Antibody Fv design against a group II intron maturase-specific domain

The target was a group II intron maturase-specific domain-containing protein from Bacteroidota, possibly just one domain of it. Its site combined helices and loops, with hydrophobic side chains lying among several arginines.

Target sequence: MSKITGKLFLGFDCAISISSKKRIAEKMKELDIVYLTHKSIVGVAQFLEPYIRGWVNYYGKFRLSALNPVFQLLKRRLVMWARKRYKRYKTSLNRAHDWLERVRAQFPGLFYHWRLGFY

Starting Fv: VH: EVQLVESGGGLVQPGGSLRLSCAASGFTLIGHWMNWVRQAPGKGLEWVGEIFSGIISTTTHYAESVKGRFTISRDDSKNSLYLQMNSLKTEDTAVYYCARRPAFTYNDGYYGNGMDPWGQGTTVTVSS VL: DIVMTQTPLSLSVTPGQPASISCKSSQSLGDPDLPMLLNWVLQKPGQSPQRLIYEESKRASGVPDRFSGSGSGTDFTLKISRVEAEDVGVYYCMQMMPPKTFGQGTKLEIK

Here is the predicted structure of the unmutated complex.
């Protein structure tokens, strides 16, 4: 590896981080999380658990904190899901977000990533 | 067997400090919410605070009566949690318990709520 | 803070008779699609507290079926269908939203 080693290492680090985030974001779109409105929040958590475990196990080996942006994206999708499932939150991101935080406060292990300390 | 054992209680003057310990066995503190609960002589139970020990982050919450004076921490190498009590007042006199929130499970819709187990308690007396 | 109010604060019961303890919360504990995190804790004389009922109505392991929990919203009840001597102690309801709060306790004694 030549001077490209520095570029490749930087690109490899960026490509792993960018590529990992893109792959997961594409999977979230494929799973159609925002529209899983036939499931309760417990059903959504159960459904997502194997995918969340997979992301942590595969992408989180040496840089677990690098998954923070991924789980912030998941949080945004869960907030949007809550807005579509519950009429009381339809017009307010803040109320849906606050509801999700109450869920986490009461059920801190409901989602696998919450057990690890992500939020 | 899951167990919690508190220690470090004693007599201390108002304004003083004391550190309580809670040694856990049969499970690891990582991934669990751990609680401190106290009971003044002849009184009911009062929640003091909690700590979550995650791999990525640690979160604490405190009762308003102790906020700013008490700090909950952990030592993973000893599988122990601590309650640092500063600026102690006579109303802090109590038996102090640590208690675990059980792990979450999806089986039969069970979510692992409540507090189990509880330790045997350690007594703190704050008096002149 | 959510205030938990128990009634009565004291019960004296003849063995074999039923007992009922009420717990009221200052705010609803229910959310859609989620179980209510109302718990009952028993502290027997000279012992540490122990979990009795969780999720409003589920018995902890080893708790006899003469204990039952019920309720919704803000009103919760613990019932003992036939009180036995081993049931003496102080019963607390507790809610799990931080800051967690207990009721005042109900002391159960045998007549």
């Amino acid at each position: 590896m030549s001077k490209i080693t520095g570029k490749l290492f930087l690109g490899f680090d960026c490509a792993i981080s960018i590529s990992s985030k893109k792959r997961i974001a594409e999977k979230m779109k494929e799973l159609d999380i925002v529209y899983l409105t036939h499931k309760s929040i417990v059903g959504v958590a159960q459904f997502l658990e194997p995918y969340i475990r997979g992301w942590v196990n595969y992408y989180g080996k040496f840089r677990l904190s690098a998954l923070n942006p991924v789980f912030q994206l998941l949080k945004r999708r869960l907030v949007m899901w809550a807005r579509k499932r519950y009429k009381r939150y339809k017009t307010s991101l803040n109320r849906a977000h606050d509801w999700l935080e109450r869920v986490r406060a009461q059920f801190p292990g409901l989602f696998y990533h919450w057990r690890l300390g992500f939020y | 067997e899951v167990q919690l054992v508190e220690s470090g209680g004693g007599l201390v003057q108002p304004g003083g400090s004391l550190r309580l310990s809670c040694a856990a066995s049969g499970f690891t503190l990582i991934g669990h919410w751990m609680n401190w609960v106290r009971q003044a002589p002849g009184k009911g139970l009062e929640w003091v605070g909690e700590i979550f020990s995650g791999i990525i982050s640690t979160t604490t919450h405190y009762a308003e009566s102790v906020k700013g004076r008490f700090t909950i921490s952990r030592d993973d190498s000893k599988n122990s949690l601590y309650l640092q009590m500063n600026s102690l007042k006579t109303e802090d006199t109590a038996v102090y318990y640590c208690a675990r929130r059980p792990a979450f499970t999806y089986n039969d819709g069970y979510y692992g709520n409540g507090m189990d187990p509880w330790g045997q308690g350690t007594t703190v007396t704050v008096s002149s | 803070d959510i205030v938990m109010t128990q009634t009565p604060l004291s019960l004296s019961v003849t063995p074999g008779q039923p007992a009922s303890i009420s717990c009221k919360s200052s705010q609803s504990l229910g959310d859609p699609d989620l179980p209510m995190l109302l718990n009952w804790v028993l502290q027997k004389p000279g012992q540490s507290p122990q979990r009795l009922i969780y999720e409003e109505s589920k018995r902890a392991s080893g708790v006899p079926d003469r204990f039952s929990g019920s309720g919704s919203g803000t009103d919760f009840t613990l019932k003992i269908s036939r009180v036995e001597a081993e049931d003496v102690g102080v019963y607390y309801c507790m809610q799990m939203m931080p800051p967690k709060t207990f009721g005042q306790g109900t002391k159960l004694e045998i007549k």

Structures and binding outcomes alike were computed, not measured. Numbering is sequential along each chain. Binder residues are marked VH or VL, and unmarked residues belong to the target.

Initially, CDR-H2 lay against Leu64 and Arg115 to Phe118, while CDR-H3 reached Gln46, Glu49 and Gln106 to Leu110. CDR-L1 met Ile41, Arg85, Tyr86, Val103 and Phe107. This design was the first running best.

Step 1. VH Ile56Val + VH Tyr106Arg + VH Tyr111Lys was predicted to impair binding. VH Val56 kept its backbone hydrogen bond to Leu116 but stopped packing against Ser65 and Leu116. VH Arg106 formed a salt bridge with Glu49 while giving up Gln46 and Leu110, and VH Lys111 lost Val42 and Phe107. The new charge pair may not have repaid the lost packing.

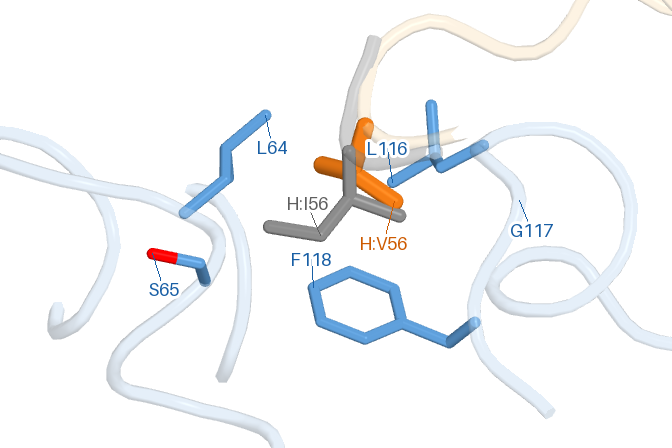
VH Ile56Val, with the old side chain gray, the new one orange and target Leu64, Ser65 and Leu116 to Phe118 blue. The close-ups each come from a single predicted structure, whose polar contacts are dashed; the text follows the consensus of the predictions, so the two can differ.

Step 2. VH Ala103Pro + VH Phe104Trp + VH Tyr106Pro left computed binding about level and was not kept. VH position 103 stayed out of contact, and VH Trp104 exchanged Gly109 for Phe107. VH Pro106 lacked the tyrosine's hydrogen bond to Glu49 but bonded to Gln46 through its backbone and rested against Leu110, so gains and losses may have balanced.

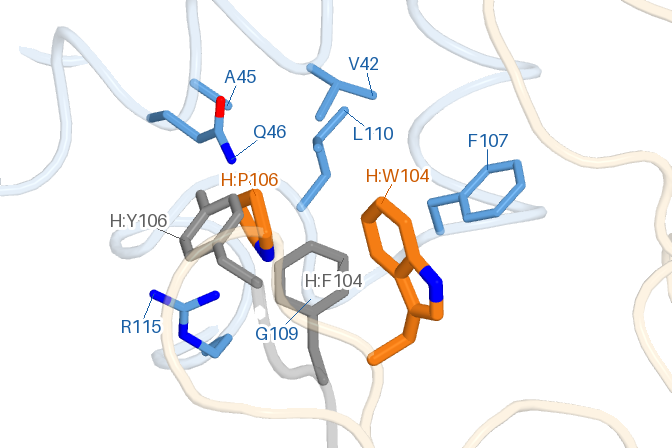
VH Tyr106Pro + VH Phe104Trp with target Gln46, Phe107 and Leu110.

Step 3. With VH Phe104Trp + VL Leu34Phe + VL Leu37Tyr, predicted affinity was much lower. The Fv could not be placed reliably, leaving its new contacts unknown. VL Leu34 had fitted against Ile41, Val103 and Phe107, and VL Leu37 against Gln106 and Phe107; aromatic rings may have crowded this patch.

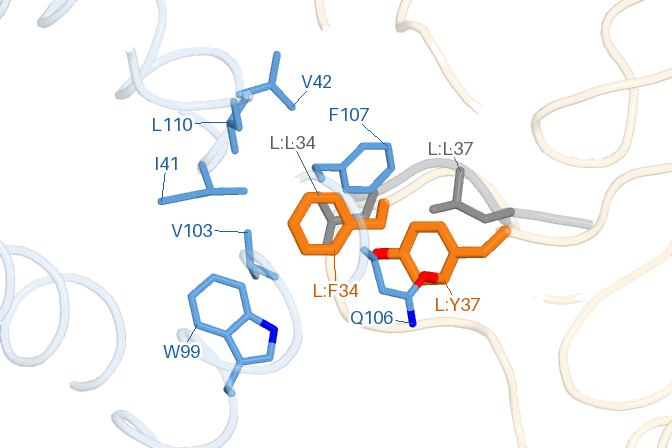
VL Leu34Phe + VL Leu37Tyr with target Ile41, Val103, Gln106 and Phe107.

Step 4. VH Trp33Leu + VH Phe52Tyr + VH Ile56Val scored above the start and became the running best. The smaller VH Leu33 still reached Pro108, and the ring at VH position 52 moved there from Arg115, Leu116 and Gly117. VH Val56 retained Leu64, Gly117, Phe118 and the backbone bond to Leu116. Removing the tryptophan may have made room for tyrosine against the proline ring, though no edit was isolated.

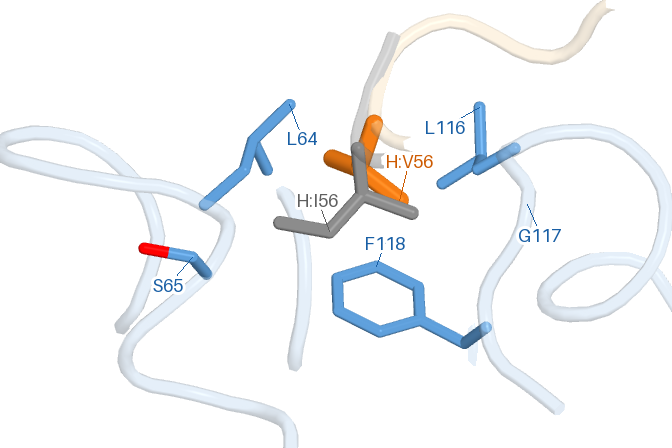
VH Ile56Val with target Leu64, Leu116, Gly117 and Phe118.

Step 5. Under VH Leu33Phe + VH Asn113Asp + VL Asp31Ser, computed binding went down. VH Phe33 still met Pro108, and VH Asp113 lost only a glancing contact with Phe107. VL Ser31 gave up the aspartate's salt bridge to Arg102 and hydrogen bond to Gln106, plausibly the larger cost.

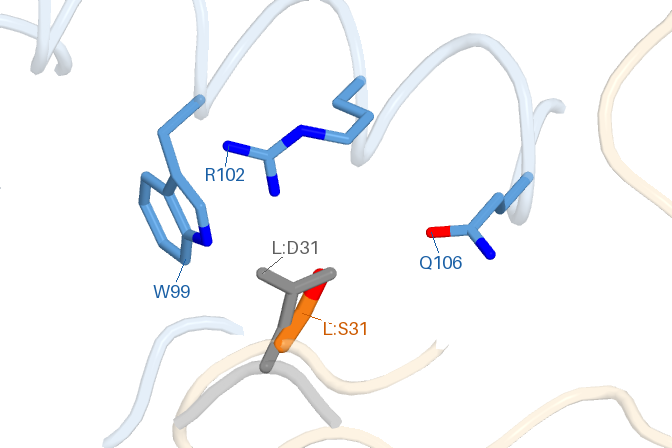
VL Asp31Ser with target Trp99, Arg102 and Gln106.

Step 6. For VH Gly54Phe + VL Asp31Tyr + VL Asp33Lys, the predicted effect was strongly negative. VH Phe54 added packing with Leu116 and Gly117, as did VL Tyr31 with Val103 and Phe107. However, the salt bridges to Arg102 and Arg85 disappeared, along with the hydrogen bond to Tyr86. This basic surface probably suited aspartate better than a ring or a positive charge.

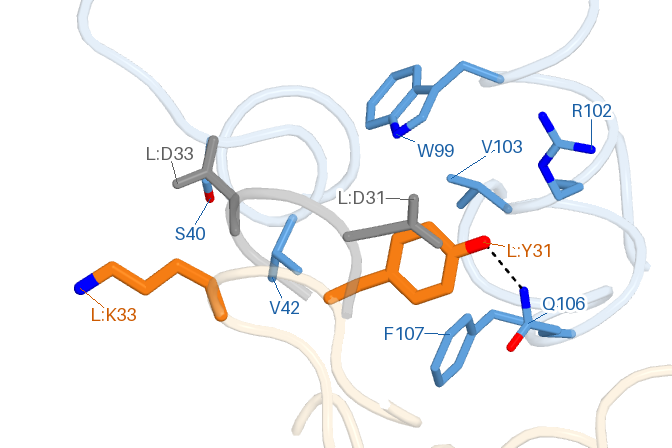
VL Asp31Tyr + VL Asp33Lys with target Ser40, Arg102, Val103 and Gln106.

Step 7. VH Val56Ile + VH Phe104Tyr + VH Tyr106Pro scored about even with the running best, which stayed. VH Ile56 reproduced the valine's contacts, and VH Tyr104 shifted from Gly109 to Phe107. VH Pro106 lost hydrogen bonds to the Ala45 and Gln46 backbone but gained Leu110. As in step 2, new packing seemed to compensate for removing that tyrosine.

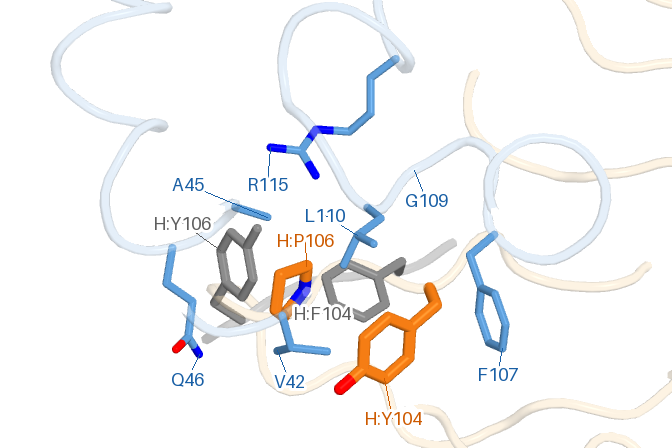
VH Tyr106Pro + VH Phe104Tyr with target Ala45, Gln46, Phe107 and Leu110.

Step 8. VH Tyr52Leu + VH Gly54Phe + VH Tyr106Ala lowered predicted affinity. VH Leu52 kept Pro108, while VH Ala106 kept Ala45 and Gln46 but no longer reached Glu49. VH Phe54 spread across Trp114 to Gly117, and neighbouring VH Ile55 lost its backbone bond to Leu116. Replacing the flexible glycine may have distorted the loop.

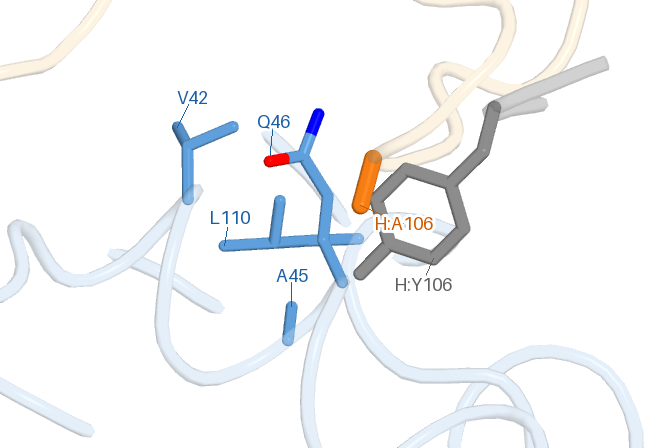
VH Tyr106Ala with target Ala45 and Gln46, the old binder laid onto the new pose.

Step 9. VH Tyr52Phe + VH Phe104Gly + VH Asn113Met had a roughly neutral predicted effect and was not retained. VH Phe52 added Arg115 to Pro108, and VH Met113 made no lasting contact. VH Gly104 surrendered most of the packing against Gly109 and Leu110. Either that ring contributed little, or gains such as a salt bridge from VH Asp108 to Arg115 offset its loss.

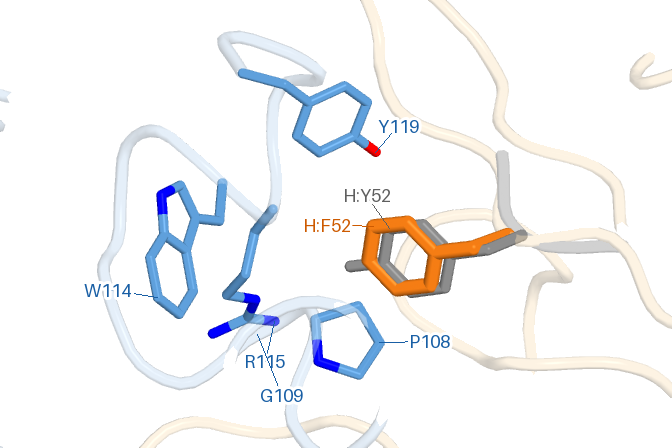
VH Tyr52Phe with target Pro108 and Arg115.

Step 10. VH Val56Tyr + VH Ser57Ile + VL Leu37Phe scored below the running best. VH Tyr56 lost Gly117 and Phe118, VH Ile57 lacked the hydroxyl that had bonded to the Gly117 backbone, and VL Phe37 lost Phe107. The backbone bond from VH Ile55 moved from Leu116 to Arg115, suggesting that added bulk displaced CDR-H2.

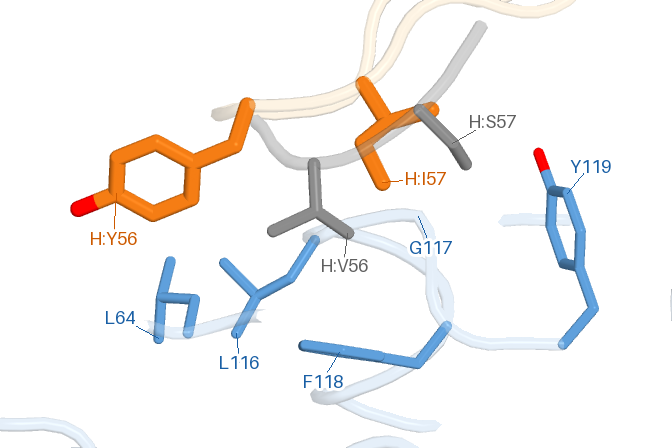
VH Val56Tyr + VH Ser57Ile with target Leu64 and Leu116 to Tyr119.

Step 11. VH Gly54Ile + VH Val56Ala + VL Pro35Phe was predicted to impair binding severely. No dependable model of the complex emerged to explain why. The edits had put a branched residue beside Arg115 to Gly117, shortened the side chain against Leu64 and Phe118, and replaced a rigid proline at Phe107.

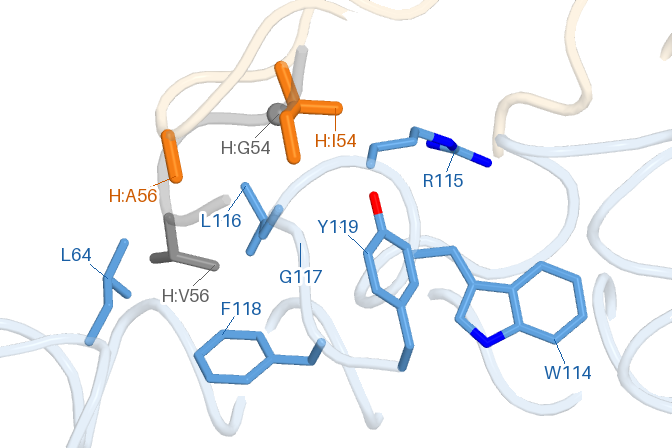
VH Gly54Ile + VH Val56Ala with target Leu64 and Arg115 to Phe118.

Step 12. After VH Val56Leu + VH Phe104Ile + VL Asp33Trp, computed binding went down sharply. The Fv shifted, and VH Ile55 and VH Leu56 bonded to the backbone of Arg115 instead of Leu116. VH Ile104 exchanged Gly109 for Phe107. VL Trp33 lay against Arg85 and Tyr86 without the former salt bridge or hydrogen bond. Disruption in either chain could have been responsible.

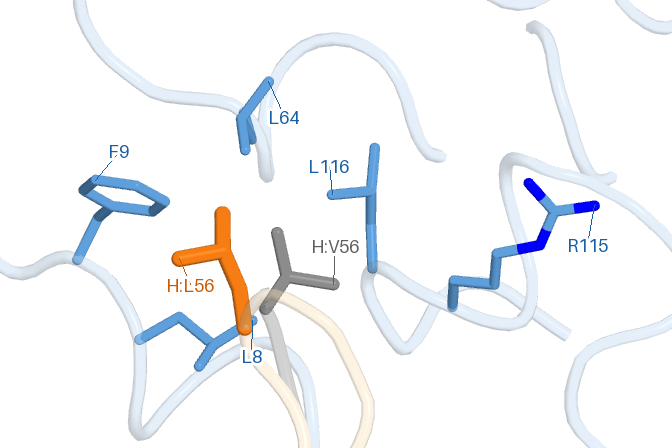
VH Val56Leu with target Leu64, Arg115 and Leu116, the old binder laid onto the new pose.

Step 13. VL Pro32Arg + VL Leu34Asn + VL Pro98Leu scored far below the running best. VL Arg32 lost Tyr86, and VL Asp31 lost its salt bridge to Arg102. VL Asn34 only grazed Trp99 and Val103, probably being too polar for the leucine's hydrophobic patch. Closer contact between VL Leu98 and Ala105 did not compensate.

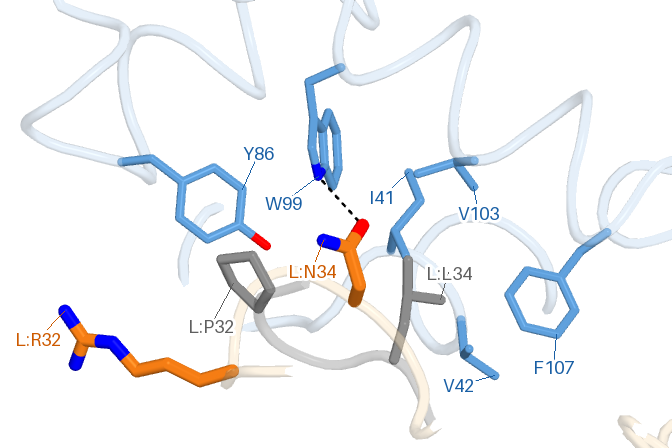
VL Leu34Asn + VL Pro32Arg with target Ile41, Tyr86, Val103 and Phe107.

Step 14. VH Tyr52Phe + VH Val56Leu + VL Pro35Val gave much lower predicted affinity. VH Phe52 gained Arg115, and VH Leu56 lost Gly117 but kept its backbone bond. VL Val35 left Phe107, and VL Leu34 left Ile41. These modest changes did not fully explain so large a drop, although the proline may have held CDR-L1 in shape.

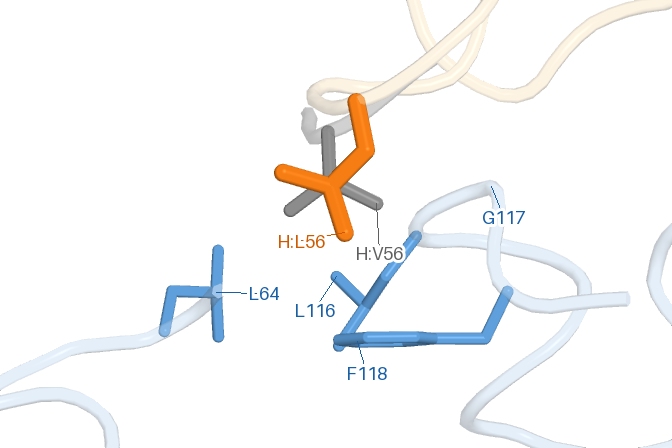
VH Val56Leu with target Leu64, Leu116, Gly117 and Phe118.

Step 15. The predicted effect of VH Gly54Trp + VH Phe104Asn + VL Leu37Trp was heavily negative. VH Trp54 leaned on Arg115, while VH Ile55 and VH Val56 lost their backbone bonds to Leu116. VH Asn104 left Gly109 and Leu110. VL Trp37 reached Arg102 and bonded to Gln106 but lost Phe107. The new contacts apparently could not replace the backbone pairing and hydrophobic packing.

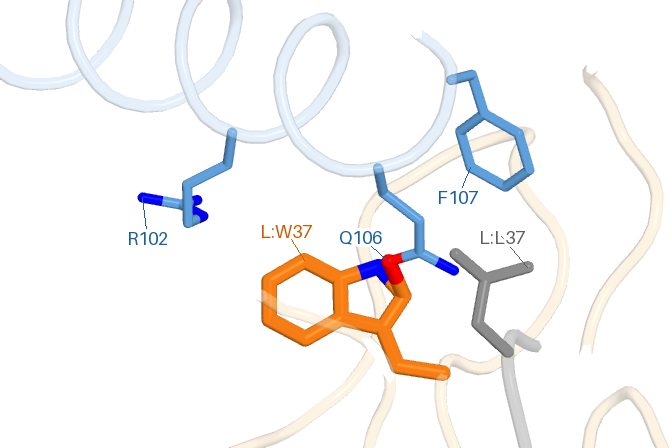
VL Leu37Trp with target Arg102, Gln106 and Phe107.

Step 16. With VH Ile55Arg + VL Asp31Ser + VL Asp33Ser, computed binding fell steeply. The placement was too uncertain to read contacts from. Likely liabilities were the removal of the acidic partners for Arg102 and Arg85, and a charge where isoleucine had rested against Leu116.

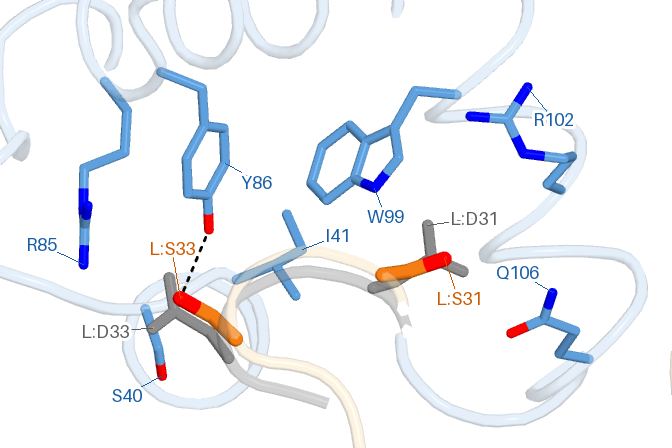
VL Asp33Ser + VL Asp31Ser with target Arg85, Tyr86, Arg102 and Gln106.

Step 17. VH Tyr110Asp + VH Asn113Tyr + VL Met97Arg was predicted to improve binding and became the running best. The edited VH positions lost only faint contacts with Phe107. VL Arg97 kept the methionine's packing against Arg102 and Gln106 and added a hydrogen bond to Gln106, despite the like charge of Arg102. Elsewhere, VH Tyr111 gained Val42 and Phe107, and VL Pro32 gained Trp99, so the benefit may have been partly indirect.

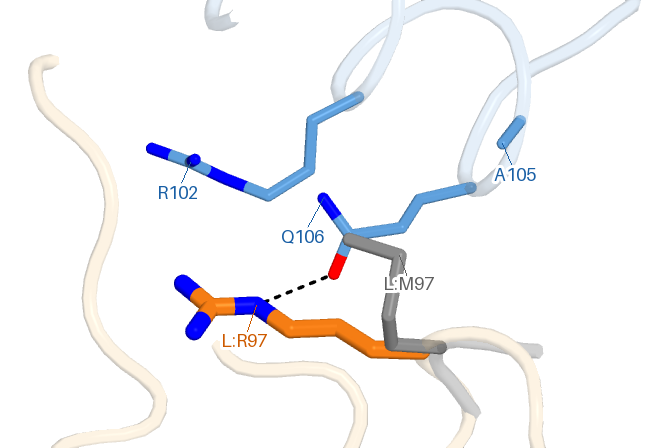
VL Met97Arg with target Arg102, Ala105 and Gln106.

The overall best came from step 17 and carried VH Trp33Leu + VH Phe52Tyr + VH Ile56Val + VH Tyr110Asp + VH Asn113Tyr + VL Met97Arg. It scored above the start, and its interface was predicted with moderate confidence.

Final Fv: VH: EVQLVESGGGLVQPGGSLRLSCAASGFTLIGHLMNWVRQAPGKGLEWVGEIYSGIVSTTTHYAESVKGRFTISRDDSKNSLYLQMNSLKTEDTAVYYCARRPAFTYNDGDYGYGMDPWGQGTTVTVSS VL: DIVMTQTPLSLSVTPGQPASISCKSSQSLGDPDLPMLLNWVLQKPGQSPQRLIYEESKRASGVPDRFSGSGSGTDFTLKISRVEAEDVGVYYCMQMRPPKTFGQGTKLEIK

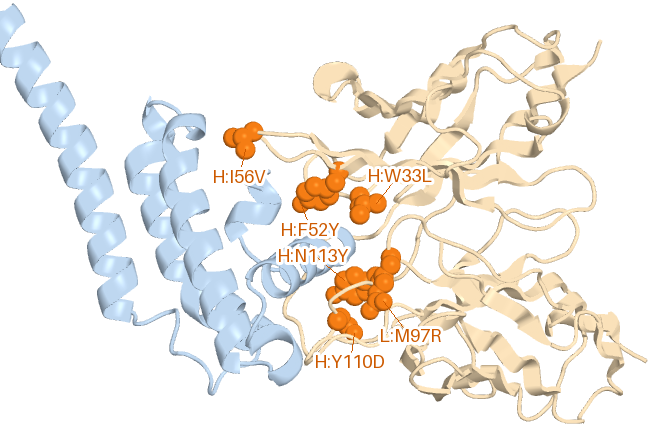
The final complex, with the target pale blue, the binder pale orange and side chains that differ from the start as orange spheres.

Because edits came in groups, preferences at single positions remained inferences. The predictions most consistently favored an intact CDR-L1, since every step that altered it scored lower. That meant aspartates at VL 31 and 33 for Arg102 and Arg85, leucines at VL 34 and 37 around Phe107, and prolines at VL 32 and 35. In CDR-H2 they favored backbone pairing with Leu116, supported by VH Gly54, VH Ile55, valine or isoleucine at VH 56, and the VH Ser57 hydroxyl at Gly117.

The favored combinations also placed VH Leu33 and VH Tyr52 against Pro108, and a long hydrogen-bond donor at VL 97 beside Gln106. CDR-H3 appeared more tolerant, accepting tryptophan, tyrosine or glycine at VH 104 and proline at VH 106 in some combinations. The predictions argued against removing the CDR-L1 acids, replacing its leucines with aromatic or polar residues, and adding bulk at VH 54.